# Tuning an antibody Fv against a Jaapia argillacea DUF3224 protein

A tryptophan sat amid a run of strand residues on the target, the DUF3224 domain-containing protein from Jaapia argillacea MUCL 33604. That stretch, neighboring strands and an acidic loop formed the site for a designed antibody Fv. All structures and binding outcomes here were computed, and none was measured experimentally.

Target sequence: MPSIYTSTVMNKWDEDQTIEDTPRVTPAHAIFDLPEVKGKTATELIMSHLPDGNAAYVYAETITAEDFDGKKGSFIVQGSGIWDGKEHKATGTFEVVEGSGTGELKGIKGKGFSENTPKHGYRFEVTF

Starting Fv: VH: QVQLVQSGAEVKKPGSSVKVSCKASGYTISSYGIHWVRQAPGQGLEWMGWIFLLFRYIQYNEKFKGRVTITADKSTSTAYMELSSLRSEDTAVYYCAREKGDDLYWGQGTTVTVSS VL: DIQMTQSPSSLSASVGDRVTITCKASQNIDKLLAWYQQKPGKAPKSLISSASTLVSGVPSRFSGSGSGTDFTLTISSLQPEDFATYFCQQFDSNPWTFGQGTKVEIK

Computed backbone of the complex, before any changes:
């Protein structure tokens, strides 16, 4: 099964930042551009910030794409990850929410990974 | 409560650089996105880029590629924008703006005049 | 880049008038649009976020509508303090872009 890759480009990060204590839990809303699939996310996160500058997070995210392996549509993923505050890198895993696909992505299922090579992005392992 | 105070007006010659500062009070600068926007005399607004220091995330408008550098210093709660190789068309008011939710909260502006 | 085109470039109006300003995006930006007010010598001030959400502290005579490519800012009854320039701004795609502005002047 061929892998699909897109880099992630932060467009927006909105998190309640009146609370600066660590450890803390804060909700966040983010928008990422996904250039290699001509797409965008709408992302809802729960961030767990730690005293050492690291964080762990869980999220649900709608991905809308004009060119996901040549297909147009949207789908939802849910996942988790770790922010390494020293190296400034995020890694994690996510799964496609079955039944969430629309348009030409109807029936999409599988999983994916948040990786940092060649730069931060998503690698998808999905079927239609 | 939150204030962004920018450095004072500057007069510069073509080919030189300018570094504008933006000091935040009332919050930790690393916890919010800081945007830089300029406005030439009688013109609209032009987004230059942003920094989100918590994630060391920096993004530039490609129009300014190679000429703009955005930085921040957490210890002084100050963001900086440096524009190099100045041209007369860079004459503008330069604003920093803090992102909160979907809103922007703006500094007072810094006038940069580029003239021979 | 997404181009934002405002209409009109300027208008003259009297206190109490209903004012309508439009903004057209060169591609679908969903509701990812903000409106700003700017008075001479001052920084812009947020009025409307996400096409239609009134920013806290902004008078209710301001409203926004639209989705996709066509957006409208309405001032239902113009007040003396509303004479200013108004900008739309998209935050759908990098780079963020602004409309050229609409100057609202006293008649």
């Amino acid at each position: 099964m061929p892998s699909i890759y897109t880099s992630t480009v932060m467009n927006k990060w909105d998190e309640d930042q009146t609370i600066e204590d660590t450890p803390r839990v804060t909700p966040a809303h983010a928008i990422f551009d996904l250039p290699e699939v001509k797409g965008k996310t709408a992302t809802e996160l729960i961030m767990s910030h730690l005293p050492d500058g690291n964080a762990a997070y869980v999220y649900a995210e709608t991905i809308t794409a004009e060119d996901f392996d040549g297909k147009k549509g949207s789908f939802i993923v849910q996942g988790s990850g770790i922010w390494d505050g020293k190296e400034h890198k995020a890694t994690g895993t996510f799964e496609v929410v079955e039944g969430s696909g629309t348009g030409e992505l109807k029936g999409i299922k599988g999983k994916g990974f948040s990786e940092n090579t060649p730069k931060h992005g998503y690698r998808f392992e999905v079927t239609f | 409560q939150v204030q962004l105070v920018q450095s004072g007006a500057e007069v510069k010659k073509p080919g030189s650089s300018v570094k504008v500062s933006c000091k935040a009070s009332g919050y930790t600068i690393s916890s919010y996105g800081i945007h830089w926007v300029r406005q030439a005399p009688g013109q609209g607004l032009e987004w230059m880029g942003w920094i989100f220091l918590l994630f060391r995330y920096i993004q530039y408008n490609e129009k300014f590629k190679g000429r703009v550098t955005i930085t921040a210093d957490k210890s002084t709660s100050t963001a900086y924008m440096e524009l190099s190789s100045l041209r007369s068309e860079d004459t503008a008011v330069y604003y920093c703006a803090r992102e909160k939710g979907d809103d922007l909260y703006w500094g007072q502006g810094t006038t940069v005049t580029v003239s021979s | 880049d997404i181009q934002m085109t405002q209409s009109p470039s300027s208008l003259s109006a009297s206190v109490g008038d209903r004012v309508t300003i439009t903004c057209k995006a060169s591609q679908n930006i969903d509701k990812l649009l903000a409106w700003y007010q700017q008075k001479p010598g001052k920084a812009p001030k947020s009025l409307i976020s996400s096409a239609s959400t009134l920013v806290s502290g902004v008078p209710s005579r301001f409203s926004g509508s639209g989705s996709g490519t066509d957006f409208t800012l309405t001032i239902s009854s113009l007040q003396p303090e509303d004479f200013a320039t108004y900008f739309c701004q998209q935050f759908d795609s990098n780079p963020w872009t602004f409309g050229q502005g609409t100057k609202v002047e006293i008649k």

Binder residues are marked VH or VL, and numbering runs sequentially along each chain instead of following an antibody scheme. Each step modified the reference, meaning the best design up to that point.

## 1. VH S31T/D102W

VH S31T/D102W was predicted to bind far more weakly than the starting design. VH Ser31 in CDR-H1 had contacted target Gln17, and VH Asp102 in CDR-H3 had formed a salt bridge with target Lys12. The variant could not be placed reliably on the target, and neither substitution could be blamed individually.

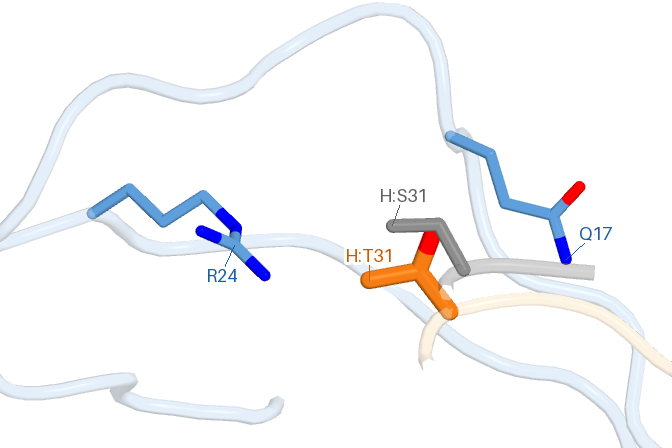
VH S31T is shown near target Gln17 and Arg24, with the old side chain gray, the new one orange and target residues blue. Dashes in these pictures mark polar contacts in a single prediction; the text follows the consensus of the predictions, so the two can differ.

## 2. VH F52W

With VH F52W, predicted affinity fell sharply. VH Phe52 in CDR-H2 had rested against target Trp13. The larger indole may not have fitted there, though no dependable complex emerged to confirm this.

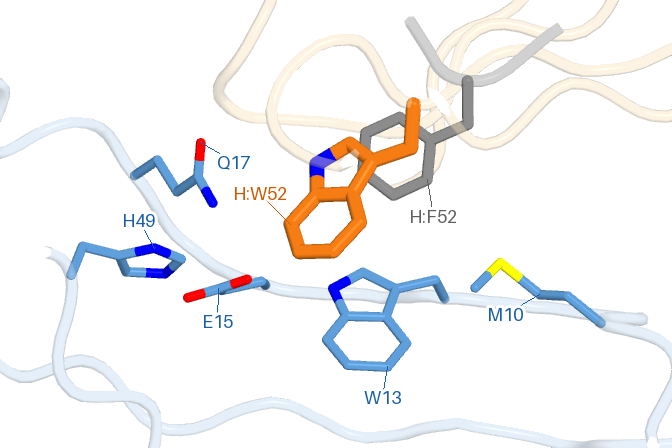
VH F52W is shown with target Met10, Trp13 and Glu15.

## 3. VH F55L

VH F55L scored far below the reference. VH Phe55 in CDR-H2 had nestled against target Met10, Trp13 and Trp83, a hydrophobic cluster that plausibly suited a flat ring. The leucine variant's binding mode was too uncertain to interpret.

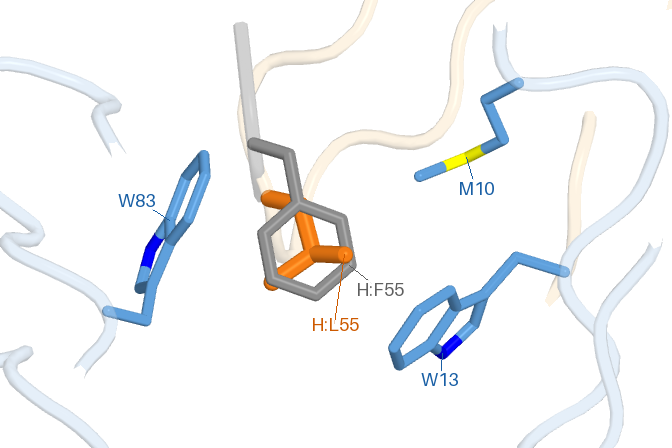
VH F55L is shown with target Met10, Trp13 and Trp83.

## 4. VH T28N

VH T28N was predicted to bind more tightly and became the reference. In CDR-H1, the asparagine kept threonine's hydrogen bond to target Glu20 and added packing against it, perhaps because the amide reached farther.

Elsewhere, VH Tyr32 and VL Asn94 gained hydrogen bonds to the target backbone at Gln17 and Met10, respectively. VL Asp92 exchanged its backbone hydrogen bond to target Lys40 for packing.

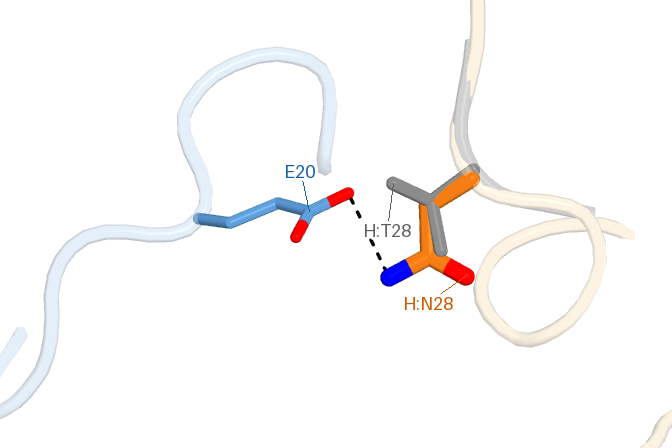
VH T28N is shown beside target Glu20.

## 5. VH N28F / VL S93L

Predicted affinity was lower with VH N28F / VL S93L. VH Phe28 still lay against target Glu20, but its ring could not supply the hydrogen bond. VH Tyr32 also let go of target Gln17, and VH Gly101 lost a backbone bond to target Asp14. VL position 93 in CDR-L3 only grazed the target before and after, making the VH substitution the likelier, though unproven, cause.

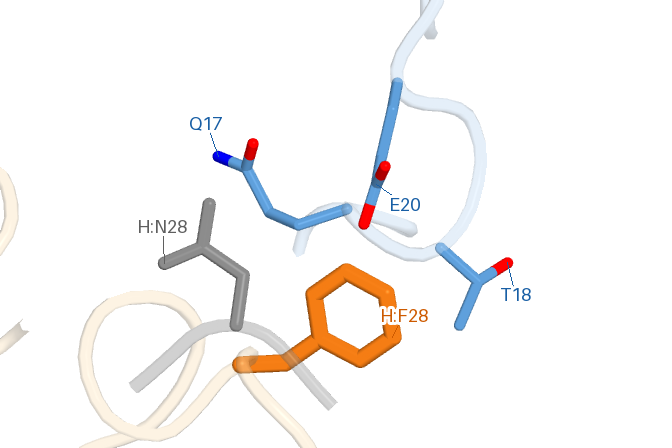
VH N28F is shown with target Gln17, Thr18 and Glu20.

## 6. VH S31N/L54K

Predicted affinity rose sharply with VH S31N/L54K, and both substitutions were carried forward. In the reference, VH Ser31 had only packed against target Gln17. Asparagine kept that contact, made a backbone hydrogen bond to the same residue and reached target Glu20 with its side chain.

VH Leu54 in CDR-H2 had scarcely met the target, whereas lysine hydrogen-bonded to target Gln17, despite lying near the positive target Arg24. A richer polar network around the loop probably helped, but the credit could not be divided.

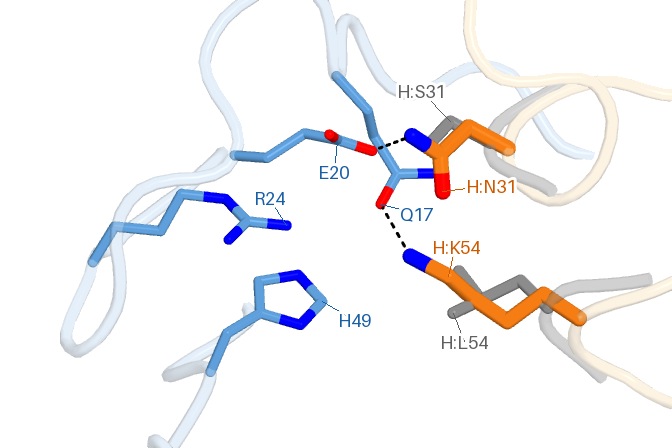
VH S31N/L54K is shown with target Gln17, Glu20 and Arg24.

## 7. VH N28I

VH N28I was predicted to be harmful. Isoleucine preserved the packing against target Glu20 but lost the hydrogen bond. Together with the threonine and phenylalanine variants, this suggested that the carboxylate was best served by a side chain offering both contact and a donor.

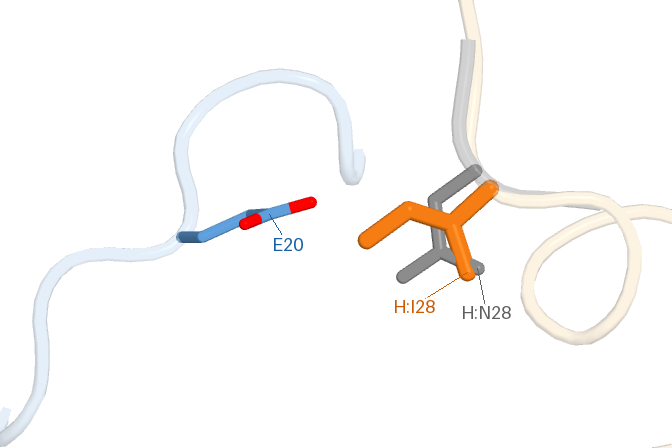
VH N28I is shown beside target Glu20.

## 8. VH Y57E / VL L32T

VH Y57E / VL L32T scored below the reference. VH Tyr57 in CDR-H2 had covered target Val9 and Met10 and hydrogen-bonded to the latter's backbone. Glutamate retained only the methionine packing, although VH Gln59 picked up a bond to that backbone. In CDR-L1, threonine largely gave up VL Leu32's contact with target Ile31. Either loss of hydrophobic coverage could have mattered.

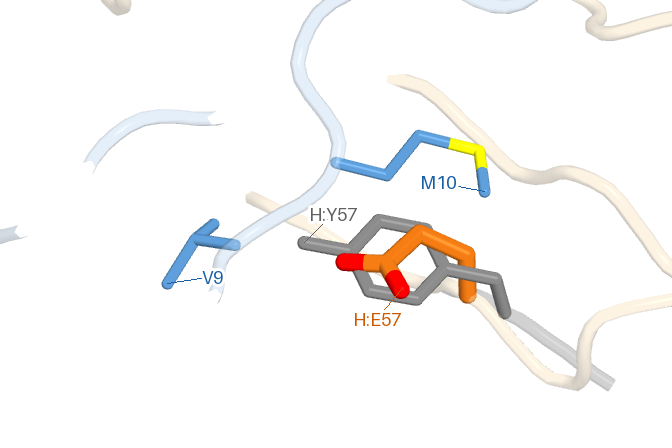
VH Y57E is shown with target Val9 and Met10.

## 9. VH N31P

VH N31P was predicted to bind much more weakly. Proline kept the contacts with target Gln17 but had no donor for target Glu20. Nearby, VH Asn28 stopped packing against that glutamate, and VH Tyr32 lost its bond to the target Gln17 backbone. The rigid ring may therefore have disturbed CDR-H1 more widely.

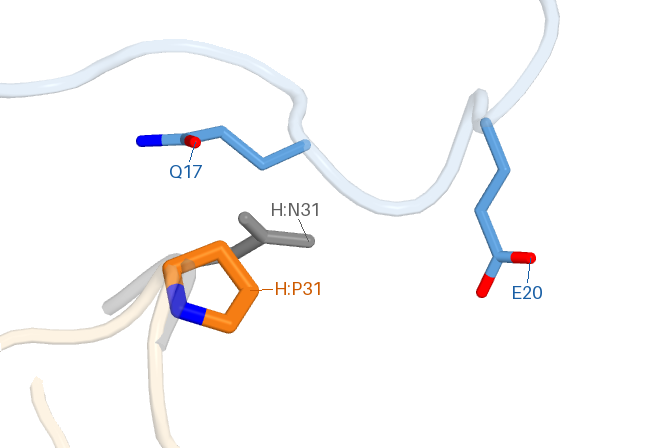
VH N31P is shown with target Gln17 and Glu20.

## 10. VH F55L

On the current reference, VH F55L again made predicted affinity fall steeply. Leucine touched the same target residues as phenylalanine: Met10, Trp13 and Trp83. VH Asn31 gained a bond to the target Gln17 backbone, while VH Asn28 lost packing against target Glu20. These shifts hardly explained so large a drop; leucine presumably lacked the ring's shape and aromatic interactions.

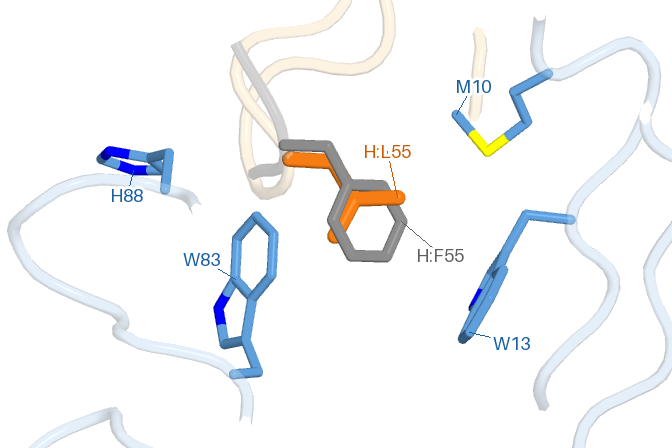
VH F55L is shown with target Met10, Trp13, Trp83 and His88.

## 11. VH R56N

VH R56N was predicted to be harmless, scoring about level with the reference, and was not kept. VH Arg56 in CDR-H2 had both touched and hydrogen-bonded to target His88. Asparagine kept only the packing, so the bond apparently contributed little.

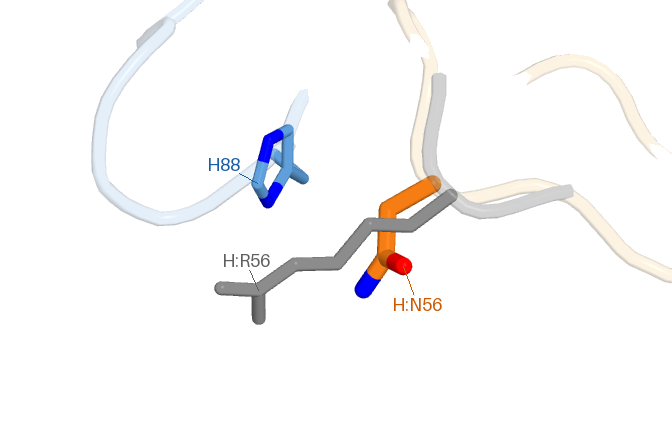
VH R56N is shown beside target His88.

## 12. VH F55Y

Predicted affinity fell with VH F55Y. Tyrosine stayed against target Trp13 and Trp83 and gained a hydrogen bond to target Glu15, but lost contact with target Met10. Accommodating the hydroxyl probably cost more hydrophobic fit than the new bond repaid.

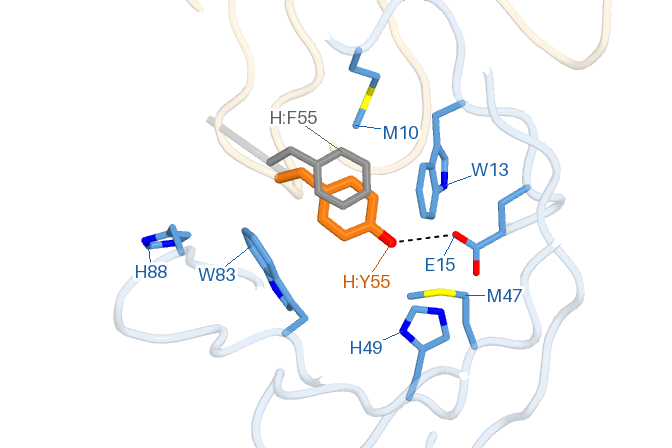
VH F55Y is shown with target Met10, Trp13, Glu15 and Trp83.

## 13. VH Y32N/R56Y

VH Y32N/R56Y scored far below the reference. VH Tyr32 in CDR-H1 had leaned on target Gln17 and hydrogen-bonded to the target backbone at Gln17 and Thr18, while the shorter asparagine made no lasting contact. VH Tyr56 kept the packing against target His88 without the hydrogen bond. Since step 11 tolerated losing that bond, suspicion fell mainly on VH Y32N, although it was not tested alone.

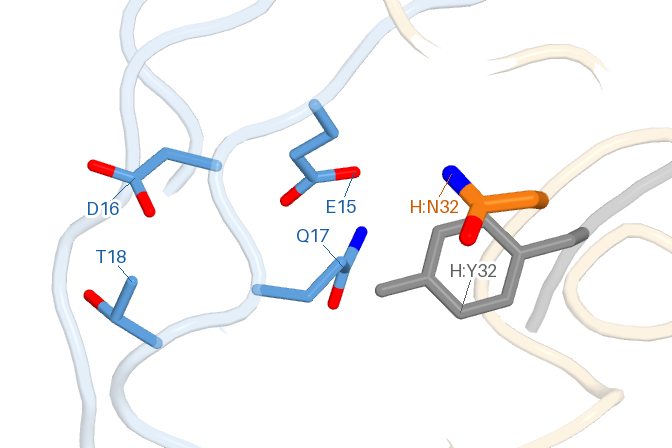
VH Y32N is shown with target Asp16, Gln17 and Thr18.

## 14. VL D92W

VL D92W was predicted to be helpful and joined the reference. This CDR-L3 position gave up its salt bridge with target Lys40, but tryptophan still packed against the lysine and added a backbone hydrogen bond to it. The backbone bond to target Asn11 survived, and VL Leu32 also came against target Lys40.

Covering the lysine's aliphatic stem may have outweighed the lost charge pair, even as VH Asp102 lost its salt bridge to target Lys12 and VH Trp50 its packing against target Asn11.

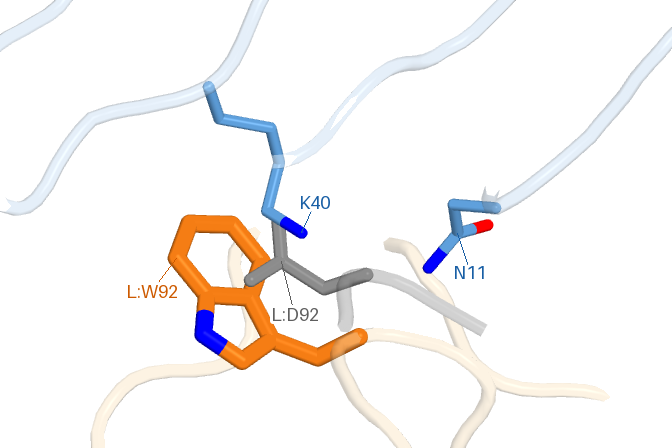
VL D92W is shown with target Asn11 and Lys40.

## 15. VH K54Y/E99L/G101N

Predicted affinity was higher with VH K54Y/E99L/G101N, and all three were kept. VH Tyr54 traded lysine's bond to target Gln17 for packing against target His49 and Trp83 and a hydrogen bond to the target Gly53 backbone.

In CDR-H3, VH Leu99 replaced a salt bridge to target Lys12 with packing against that lysine and target Asp14. VH Gly101's backbone had bonded to target Lys12; asparagine's bonded to target Asp14, while its side chain touched and hydrogen-bonded to target Asp16.

VH Asp102 regained its salt bridge, and VH Trp50 gained packing against target Lys12 and Trp13, but VH Asn28 and Asn31 lost their side-chain bonds to target Glu20. Broader packing plausibly drove the gain, though no substitution was isolated.

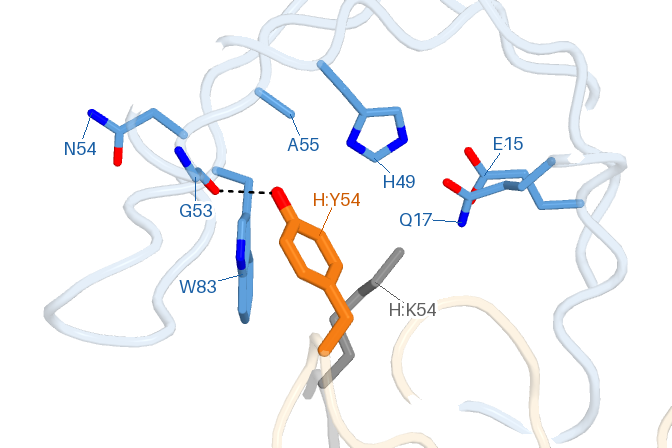
VH K54Y is shown with target His49, Gly53 and Trp83.

## The resulting design

The best design came from step 15 and was predicted to bind far more tightly than the start, with a confidently modelled interface. It carried VH T28N/S31N/L54Y/E99L/G101N and VL D92W.

Final Fv: VH: QVQLVQSGAEVKKPGSSVKVSCKASGYNISNYGIHWVRQAPGQGLEWMGWIFLYFRYIQYNEKFKGRVTITADKSTSTAYMELSSLRSEDTAVYYCARLKNDDLYWGQGTTVTVSS VL: DIQMTQSPSSLSASVGDRVTITCKASQNIDKLLAWYQQKPGKAPKSLISSASTLVSGVPSRFSGSGSGTDFTLTISSLQPEDFATYFCQQFWSNPWTFGQGTKVEIK

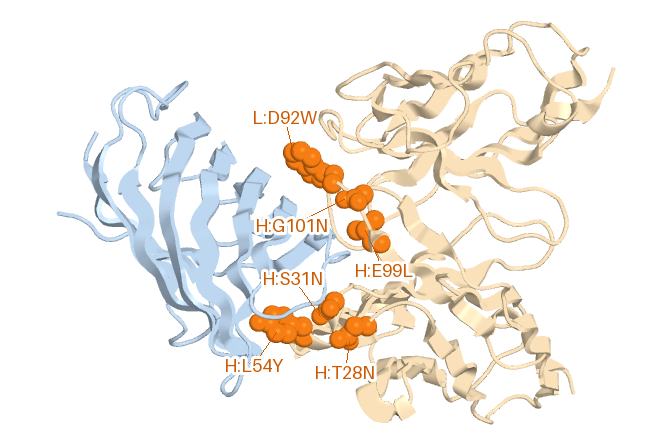
The final complex is shown with the target pale blue, the binder pale orange and side chains that differ from the start as orange spheres.

## What the predictions favored

The predictions favored an aromatic CDR-H2 over target Met10, Trp13 and Trp83. Phenylalanine was preferred at VH 52 and 55, surrounded by VH Trp50, Tyr54 and Tyr57. Along the target loop from Asp16 to Glu20, they favored hydrogen-bonding side chains: asparagine at VH 28 and 31, probably tyrosine at VH 32, and, as part of a combination, asparagine at VH 101.

Near the target lysines, packing could replace a salt bridge, as with VL Trp92 and possibly VH Leu99, while VH Asp102 remained paired with target Lys12. VH 56 tolerated asparagine. The predictions argued against tryptophan at VH 52, leucine or tyrosine at VH 55, proline at VH 31 and purely hydrophobic side chains at VH 28.